Scientist: The target is a probable nicotinate-nucleotide adenylyltransferase from Pseudomonadota.

Target sequence: MSKPLGILGGTFDPIHYGHLRPAQEVLRALDLAEVRVVPAANPPHRRAPLATAVQRLRMAELAVGEFPGLRVDDREIKRGGPSYTVLTLASLREELGDRPLCLLLGLDAFEGLESWHQWQRLPELAHIVVMTRPGWSLPAAEDLPTWARGRLAPAAGDLALASAGKLYFQTVTPQDISATRIREAIARSEPVDGLLPPAVLGYLRANRIYLNREN

Starting minibinder: MDFSFLNEEEKERLFRKFERWFRRKVREAAAELGINLEEPSDASEENRREFRRRVRRWRRQLRRWERAIFN

Predicted starting complex, target first:
Amino acid sequence: MSKPLGILGGTFDPIHYGHLRPAQEVLRALDLAEVRVVPAANPPHRRAPLATAVQRLRMAELAVGEFPGLRVDDREIKRGGPSYTVLTLASLREELGDRPLCLLLGLDAFEGLESWHQWQRLPELAHIVVMTRPGWSLPAAEDLPTWARGRLAPAAGDLALASAGKLYFQTVTPQDISATRIREAIARSEPVDGLLPPAVLGYLRANRIYLNREN
Amino acid sequence: MDFSFLNEEEKERLFRKFERWFRRKVREAAAELGINLEEPSDASEENRREFRRRVRRWRRQLRRWERAIFN
Repeated sequence: MSKPLGILGGTFDPIHYGHLRPAQEVLRALDLAEVRVVPAANPPHRRAPLATAVQRLRMAELAVGEFPGLRVDDREIKRGGPSYTVLTLASLREELGDRPLCLLLGLDAFEGLESWHQWQRLPELAHIVVMTRPGWSLPAAEDLPTWARGRLAPAAGDLALASAGKLYFQTVTPQDISATRIREAIARSEPVDGLLPPAVLGYLRANRIYLNREN
Repeated sequence: MDFSFLNEEEKERLFRKFERWFRRKVREAAAELGINLEEPSDASEENRREFRRRVRRWRRQLRRWERAIFN
């Protein structure tokens, strides 16, 4: 089979090193052909993004310039409508046939996966790769979700042997970076250097994104 | 043991009810803690850790009900 593709979805408001560095670590550790960075068009209403979809897409394009092997995929923005991961994976499966796909999740997303729209289809469409921090231990079988039992891959290489259906936990270097803290720091005119690529920061400043207009 | 009076269809229906309870608890905690469940979370590490702790506790309860229903 061809080398697996990684898929990293997100709002990216803005994209930052907390997204990019773990994605690059997974790319290398699992020998992926690339990681598709997929900005959401219309994330859930409760947390509407501050930057527009076009701005978030542009920031992602600028950011991946520092990261060989990461590429932006604009399919959610082009599709419009609700940004459900199941639709993104289904369209990738249609495009790529039986090529192995790896949906990259943080641990908290994994813990809440059963609440996602049509979540039961996700393991049918992709492998689930959960990014964990050093020192994390696999929980006892009774603490794993029922859907996950029998899906654990023994080794990273097993992800290249099937198109979907495996669960794998990949340790990555922790990043203490969040989009919320970046947005708040910019609104307060506090420094954000080193938290996101300089090209992204330049774009944010040139377009006055996340500034508090009353100050 | 306590559910042996249910047929298999009834057992499955009851368990799906507990699964819906679990998903509701997860969504409520995510809203409270600022976790975006359908996209990667950008909430604080403290809130993310608390979210994971609560979800693991509720999953253990769901597992206990599963065992009680299906042995």

All structures, and all effects of mutations on binding, are computed rather than measured.

What happens with the binder mutations Arg27His in helix 1 and Arg59Glu, Arg63Lys and Glu66Asn in helix 2?

Colleague: Predicted binding is greatly reduced, and no reliable complex emerges. Binder Arg59 originally forms salt bridges with target Glu111 and Glu114, so reversing its charge plausibly causes repulsion. But Arg27's hydrogen bond to target Ser115 and Glu66's salt bridge to target Arg149 are also at stake. The start remains our reference, the design we build on and compare against.

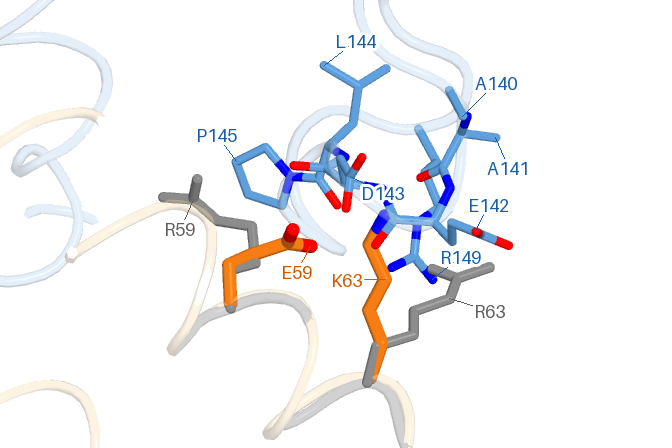
Arg63Lys and Arg59Glu are overlaid on the earlier pose near target Glu142, Pro145 and Arg149, with old side chains gray, new ones orange and target residues blue. These views use one predicted model apiece and draw its polar contacts as dashes; only those that persist from model to model count as bonds in the text.

Scientist: What about Leu37Pro in the loop, with Arg67Glu in helix 2?

Colleague: Predicted binding is improved, making this the reference. Proline keeps leucine's backbone hydrogen bond to target Trp116, while the pose shifts and binder Glu38 gains a hydrogen bond to the backbone of target Thr85. Proline may stiffen the loop usefully. Position 67 has no stable contact either way, though its contribution cannot be excluded.

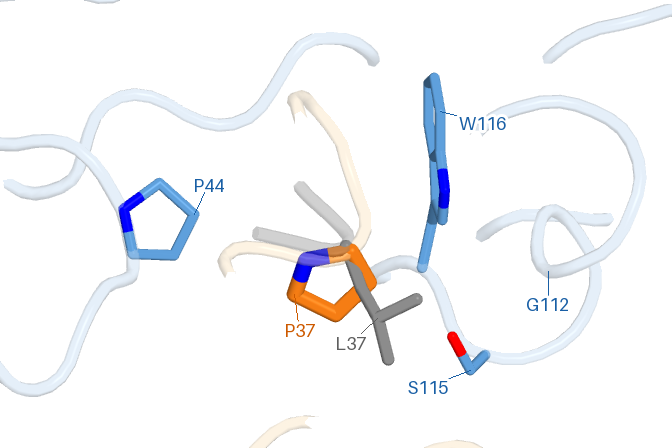
Leu37Pro is shown beside target Pro44, Ser115 and Trp116.

Scientist: How does Arg48Lys in helix 2 fare?

Colleague: The predicted effect is negative. Arginine only grazes target Asp108, whereas lysine packs against it with the same positive charge. The contacts do not explain the decline.

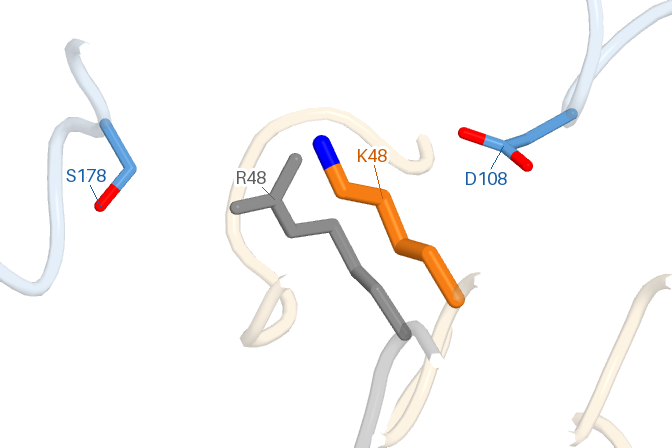
Arg48Lys is shown with target Asp108 and Ser178.

Scientist: Suppose we combine Val26Thr and Arg56Glu in the helices with Glu39Arg and Pro40Ser in the loop?

Colleague: Predicted binding is reduced. Binder position 56 exchanges a salt bridge with target Glu111 for a close approach of like charges, a plausible penalty. Arg39 trades glutamate's hydrogen bonds to target Thr11 for bonds to Glu76, Ser83 and Thr85. Ser40 bonds to target Gly9 instead of resting against Asp108 and Ala109, and Thr26 adds contact with target Gly112. New contacts need not add up to a gain.

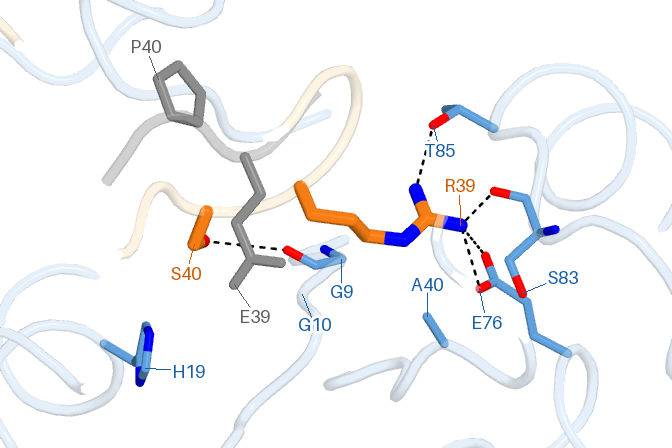
Glu39Arg and Pro40Ser appear among target Gly9, Glu76, Ser83 and Thr85.

Scientist: And Phe15Leu and Ala31Glu in helix 1, with Pro37Leu and Glu39Pro?

Colleague: The predicted effect is strongly negative, leaving the binder's placement uncertain. Binder Phe15 and Ala31 hardly reach the target in the reference, so I suspect the loop. Proline cannot reproduce Glu39's side-chain hydrogen bonding to target Thr11, and Leu37 may loosen the backbone.

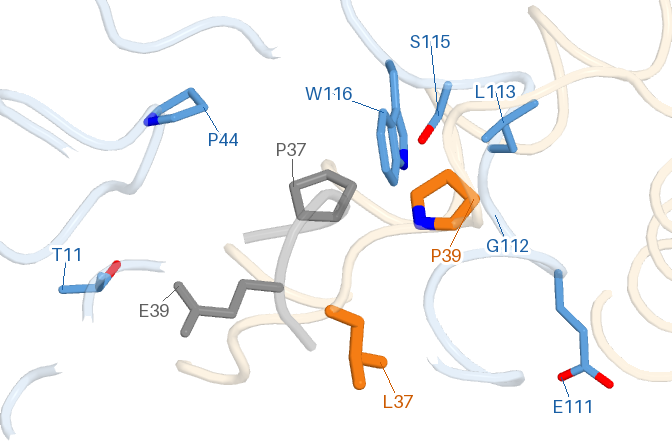
Glu39Pro and Pro37Leu are overlaid on the earlier pose near target Thr11, Pro44 and Trp116.

Scientist: What does Val55Met do in helix 2?

Colleague: It reduces predicted binding. Valine sits against target Glu111, and the longer methionine also reaches Gly112. Meanwhile, the binder's loop loses contacts with target Pro44 and Thr85, suggesting that the extra bulk disturbs the fit elsewhere.

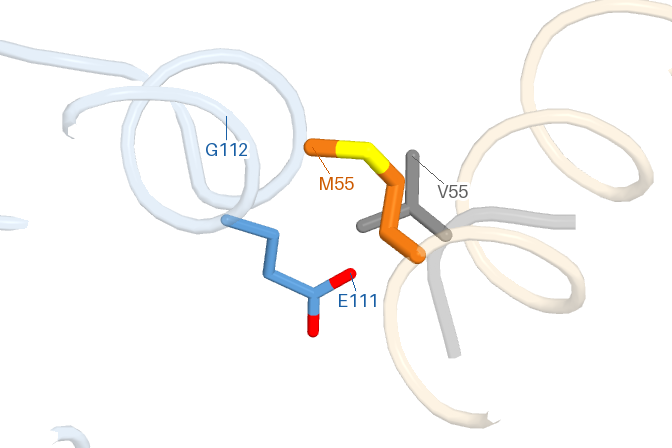
Val55Met is shown against target Glu111 and Gly112.

Scientist: How about Pro40Phe with Val55Lys?

Colleague: Predicted binding is sharply reduced, with no dependable pose. In the reference, Pro40 nestles against target Asp108 and Ala109, and Val55 against target Glu111. Both replacements are larger and may crowd the interface, even though lysine's charge looks complementary.

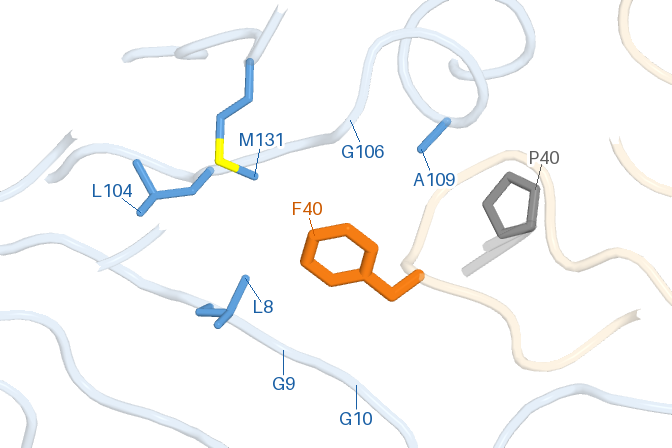
Pro40Phe is overlaid on the earlier pose near target Gly9, Gly10 and Ala109.

Scientist: What comes of Asn36Pro and Pro40Asp in the loop, plus Arg48Lys and Ala68Gln in helix 2?

Colleague: The predicted effect is positive, and all four enter the reference. The pose shifts: Pro36 lies against target Arg46, where asparagine met Pro44 and His45. Binder Pro37 now packs against target His45 and Trp116, giving up its hydrogen bond. Asp40 leaves proline's partners and just brushes target His19, Lys48 meets target Asp108, and Gln68 has no lasting contact. Since Arg48Lys alone is unfavorable, the reseated loop is the likelier explanation.

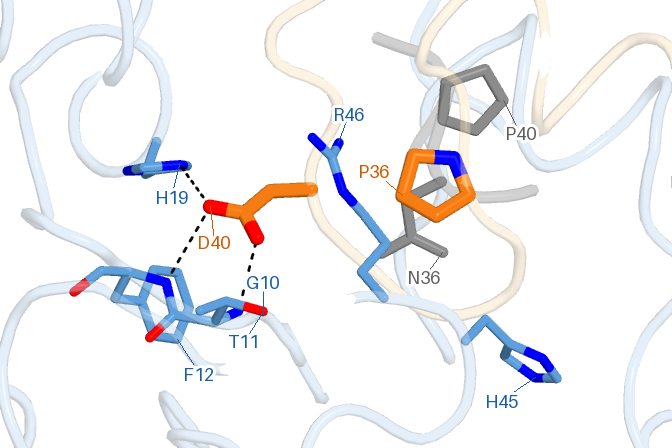
Pro40Asp and Asn36Pro appear near target His19, His45 and Arg46, with the old binder overlaid on the new pose.

Scientist: What about Pro37Arg with Phe51Lys, Arg52Phe and Arg63Tyr in helix 2?

Colleague: Predicted binding is greatly reduced, and the complex cannot be modelled confidently. Binder Phe51 normally covers target Asp108, Glu111 and Gly112, while Arg52 forms a salt bridge with that aspartate, which phenylalanine cannot do. Pro37's packing and Arg63's hydrogen bond to target Glu142 are also at risk, so no single cause stands out.

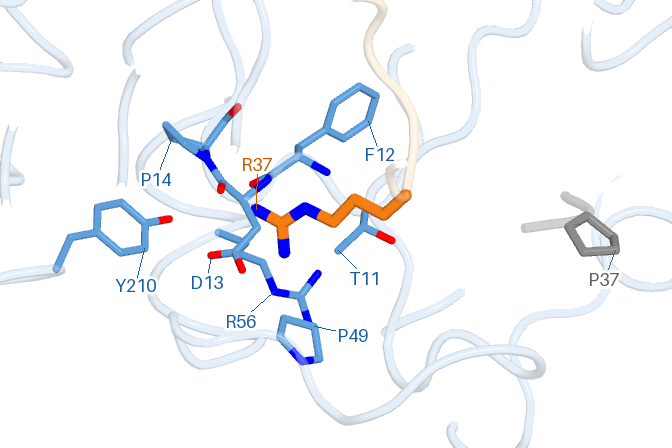
Pro37Arg is overlaid on the earlier pose near target Thr11, Phe12 and Asp13.

Scientist: And Arg63Gln alone?

Colleague: Predicted binding is essentially unchanged, so the reference keeps arginine. Glutamine bonds to the target backbone at Leu144 instead of Glu142 and removes a positive charge near target Arg149. Binder Glu38 also loses a hydrogen bond to target His45. These changes may roughly cancel.

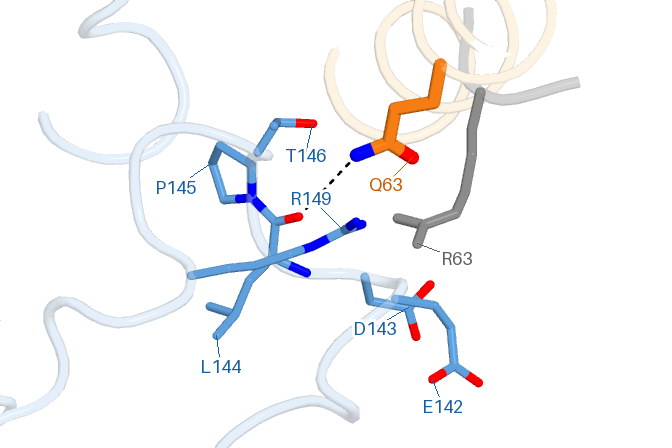
Arg63Gln is shown with target Glu142, Leu144 and Arg149.

Scientist: What does Val26Leu do in helix 1?

Colleague: It improves predicted binding and joins the reference. Valine touches target Ser115, while leucine spans Gly112, Glu114 and Ser115, probably filling the space against that helix more completely. Binder Arg56 also switches its salt bridge from target Glu111 to Asp143.

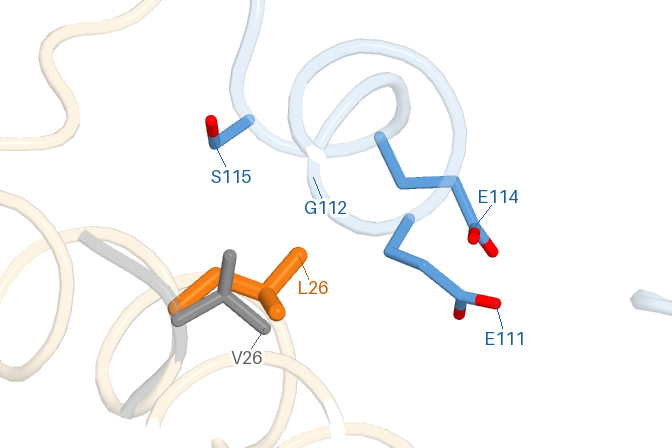
Val26Leu is shown against target Gly112, Glu114 and Ser115.

Scientist: How does Asp42Thr in the loop fare?

Colleague: The predicted effect is negative. Aspartate hydrogen-bonds to the backbones of target Ala179 and Thr180 and to the Thr180 side chain, and pairs with target Arg183. Neutral threonine only skims this site, which suggests that the carboxylate anchors the loop.

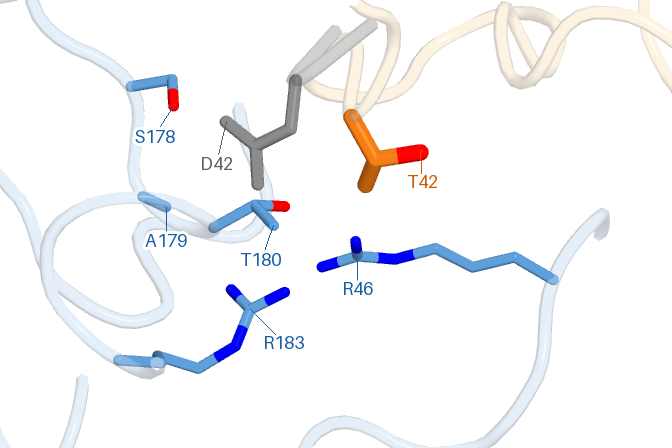
Asp42Thr appears beside target Ala179, Thr180 and Arg183.

Scientist: What about Phe15Leu, Pro37Leu, Glu39Val and Lys48Gln together?

Colleague: Predicted binding is much reduced. Binder Glu39 hydrogen-bonds to target Thr11 and forms a salt bridge with Arg46, whereas nonpolar valine merely rests against target Gly10. Leu37 keeps contact with target His45 but loses Trp116. Gln48 still meets target Asp108 and position 15 stays out of steady contact, so the loop losses seem the likeliest cause.

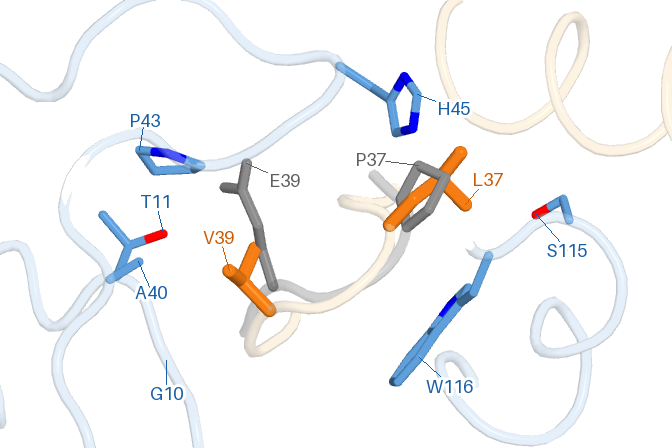
Glu39Val and Pro37Leu appear among target Gly10, Thr11, His45 and Trp116.

Scientist: And Pro37Tyr, Asp40Met, Arg59Leu and Arg63Trp?

Colleague: The predicted effect is strongly negative, with no trustworthy pose. In the current reference, Asp40 hydrogen-bonds to target His19 and the backbones of Thr11 and Phe12, while Arg59 pairs with target Glu111 and Glu114. Hydrophobic replacements cannot supply those interactions, and the aromatic rings at binder positions 37 and 63 may also fit poorly.

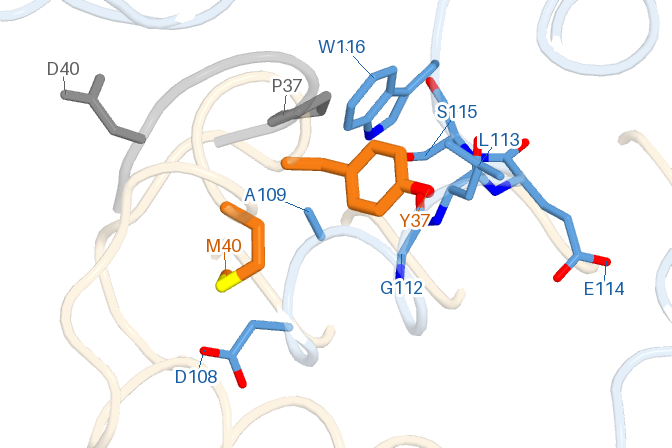
Asp40Met and Pro37Tyr are overlaid on the earlier pose near target Asp108, Gly112 and Trp116.

Scientist: What happens with Phe22Met in helix 1?

Colleague: Predicted binding is reduced. Phenylalanine lies against target Glu114, which methionine scarcely reaches. The broad, rigid ring probably offers a better packing surface than a flexible chain.

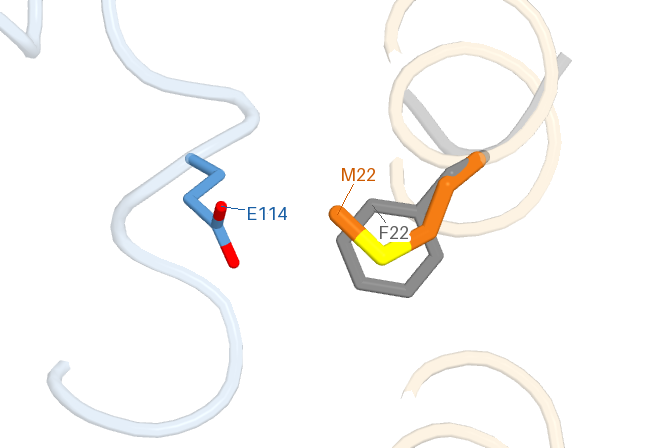
Phe22Met is shown beside target Glu114.

Scientist: How about Pro37Gln, Glu39Gly, Arg56Ile and Arg63Glu?

Colleague: This design reduces predicted binding. Gln37 makes a backbone hydrogen bond to target Trp116 in place of proline's packing, and Gly39 lacks the side chain that held target Thr11 and Arg46. Ile56 loses the salt bridge to target Asp143, and Glu63 the hydrogen bond to target Glu142. Any of these losses could contribute.

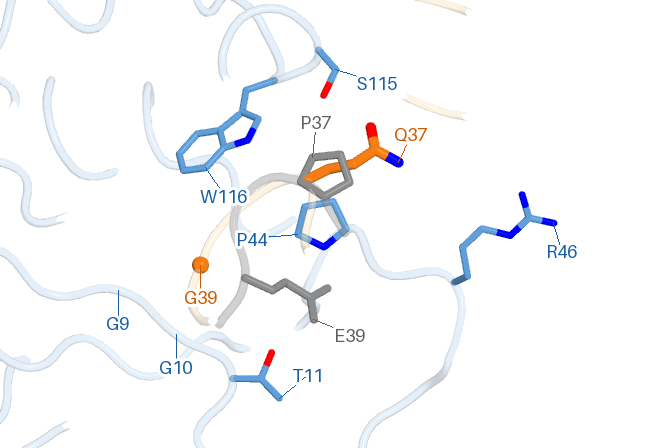
Glu39Gly and Pro37Gln appear among target Thr11, Arg46 and Trp116.

Scientist: Which design is best overall?

Colleague: The reference carrying Val26Leu, Asn36Pro, Leu37Pro, Pro40Asp, Arg48Lys, Arg67Glu and Ala68Gln. Its predicted binding is greatly improved over the start, and its interface is modelled with confidence.

Final sequence: MDFSFLNEEEKERLFRKFERWFRRKLREAAAELGIPPEEDSDASEENKREFRRRVRRWRRQLRRWEEQIFN

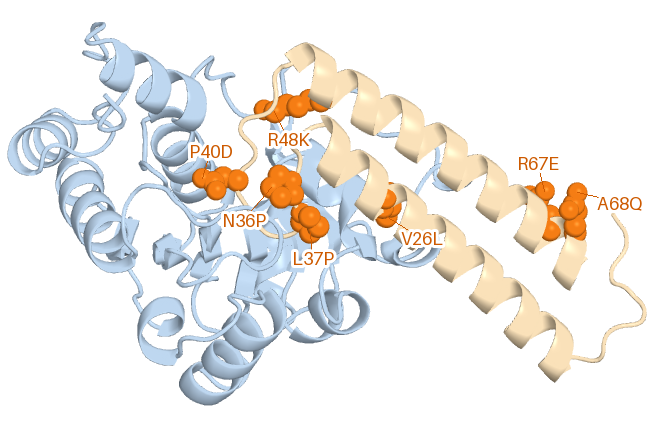
The final complex shows the target in pale blue and the binder in pale orange, with side chains that differ from the start as orange spheres.

Scientist: So what does this target want from a binder?

Colleague: The predictions favor an acidic binder loop: Glu39 for target Thr11 and Arg46, Asp40 for target His19 and nearby backbone, and Asp42 for target Ala179, Thr180 and Arg183. Of these, only Asp42 is supported by a single mutation. Just before them, binder Pro36, Pro37 and Glu38 fit against the target's His45, Arg46 and Trp116 region.

On the binder's helices, they favor aromatic Phe22, leucine at 26 and compact Val55, which sit with Phe51 along target Glu111 to Ser115. Binder arginines 52, 56 and 59 complement target Asp108, Asp143, Glu111 and Glu114, while position 63 tolerates glutamine.

They disfavor methionine at 22 or 55 and, on its own, lysine at 48. Judging mostly from combined mutations, they also argue against stripping the loop's carboxylates, replacing Pro37, or facing the target's acidic helix with more negative charge.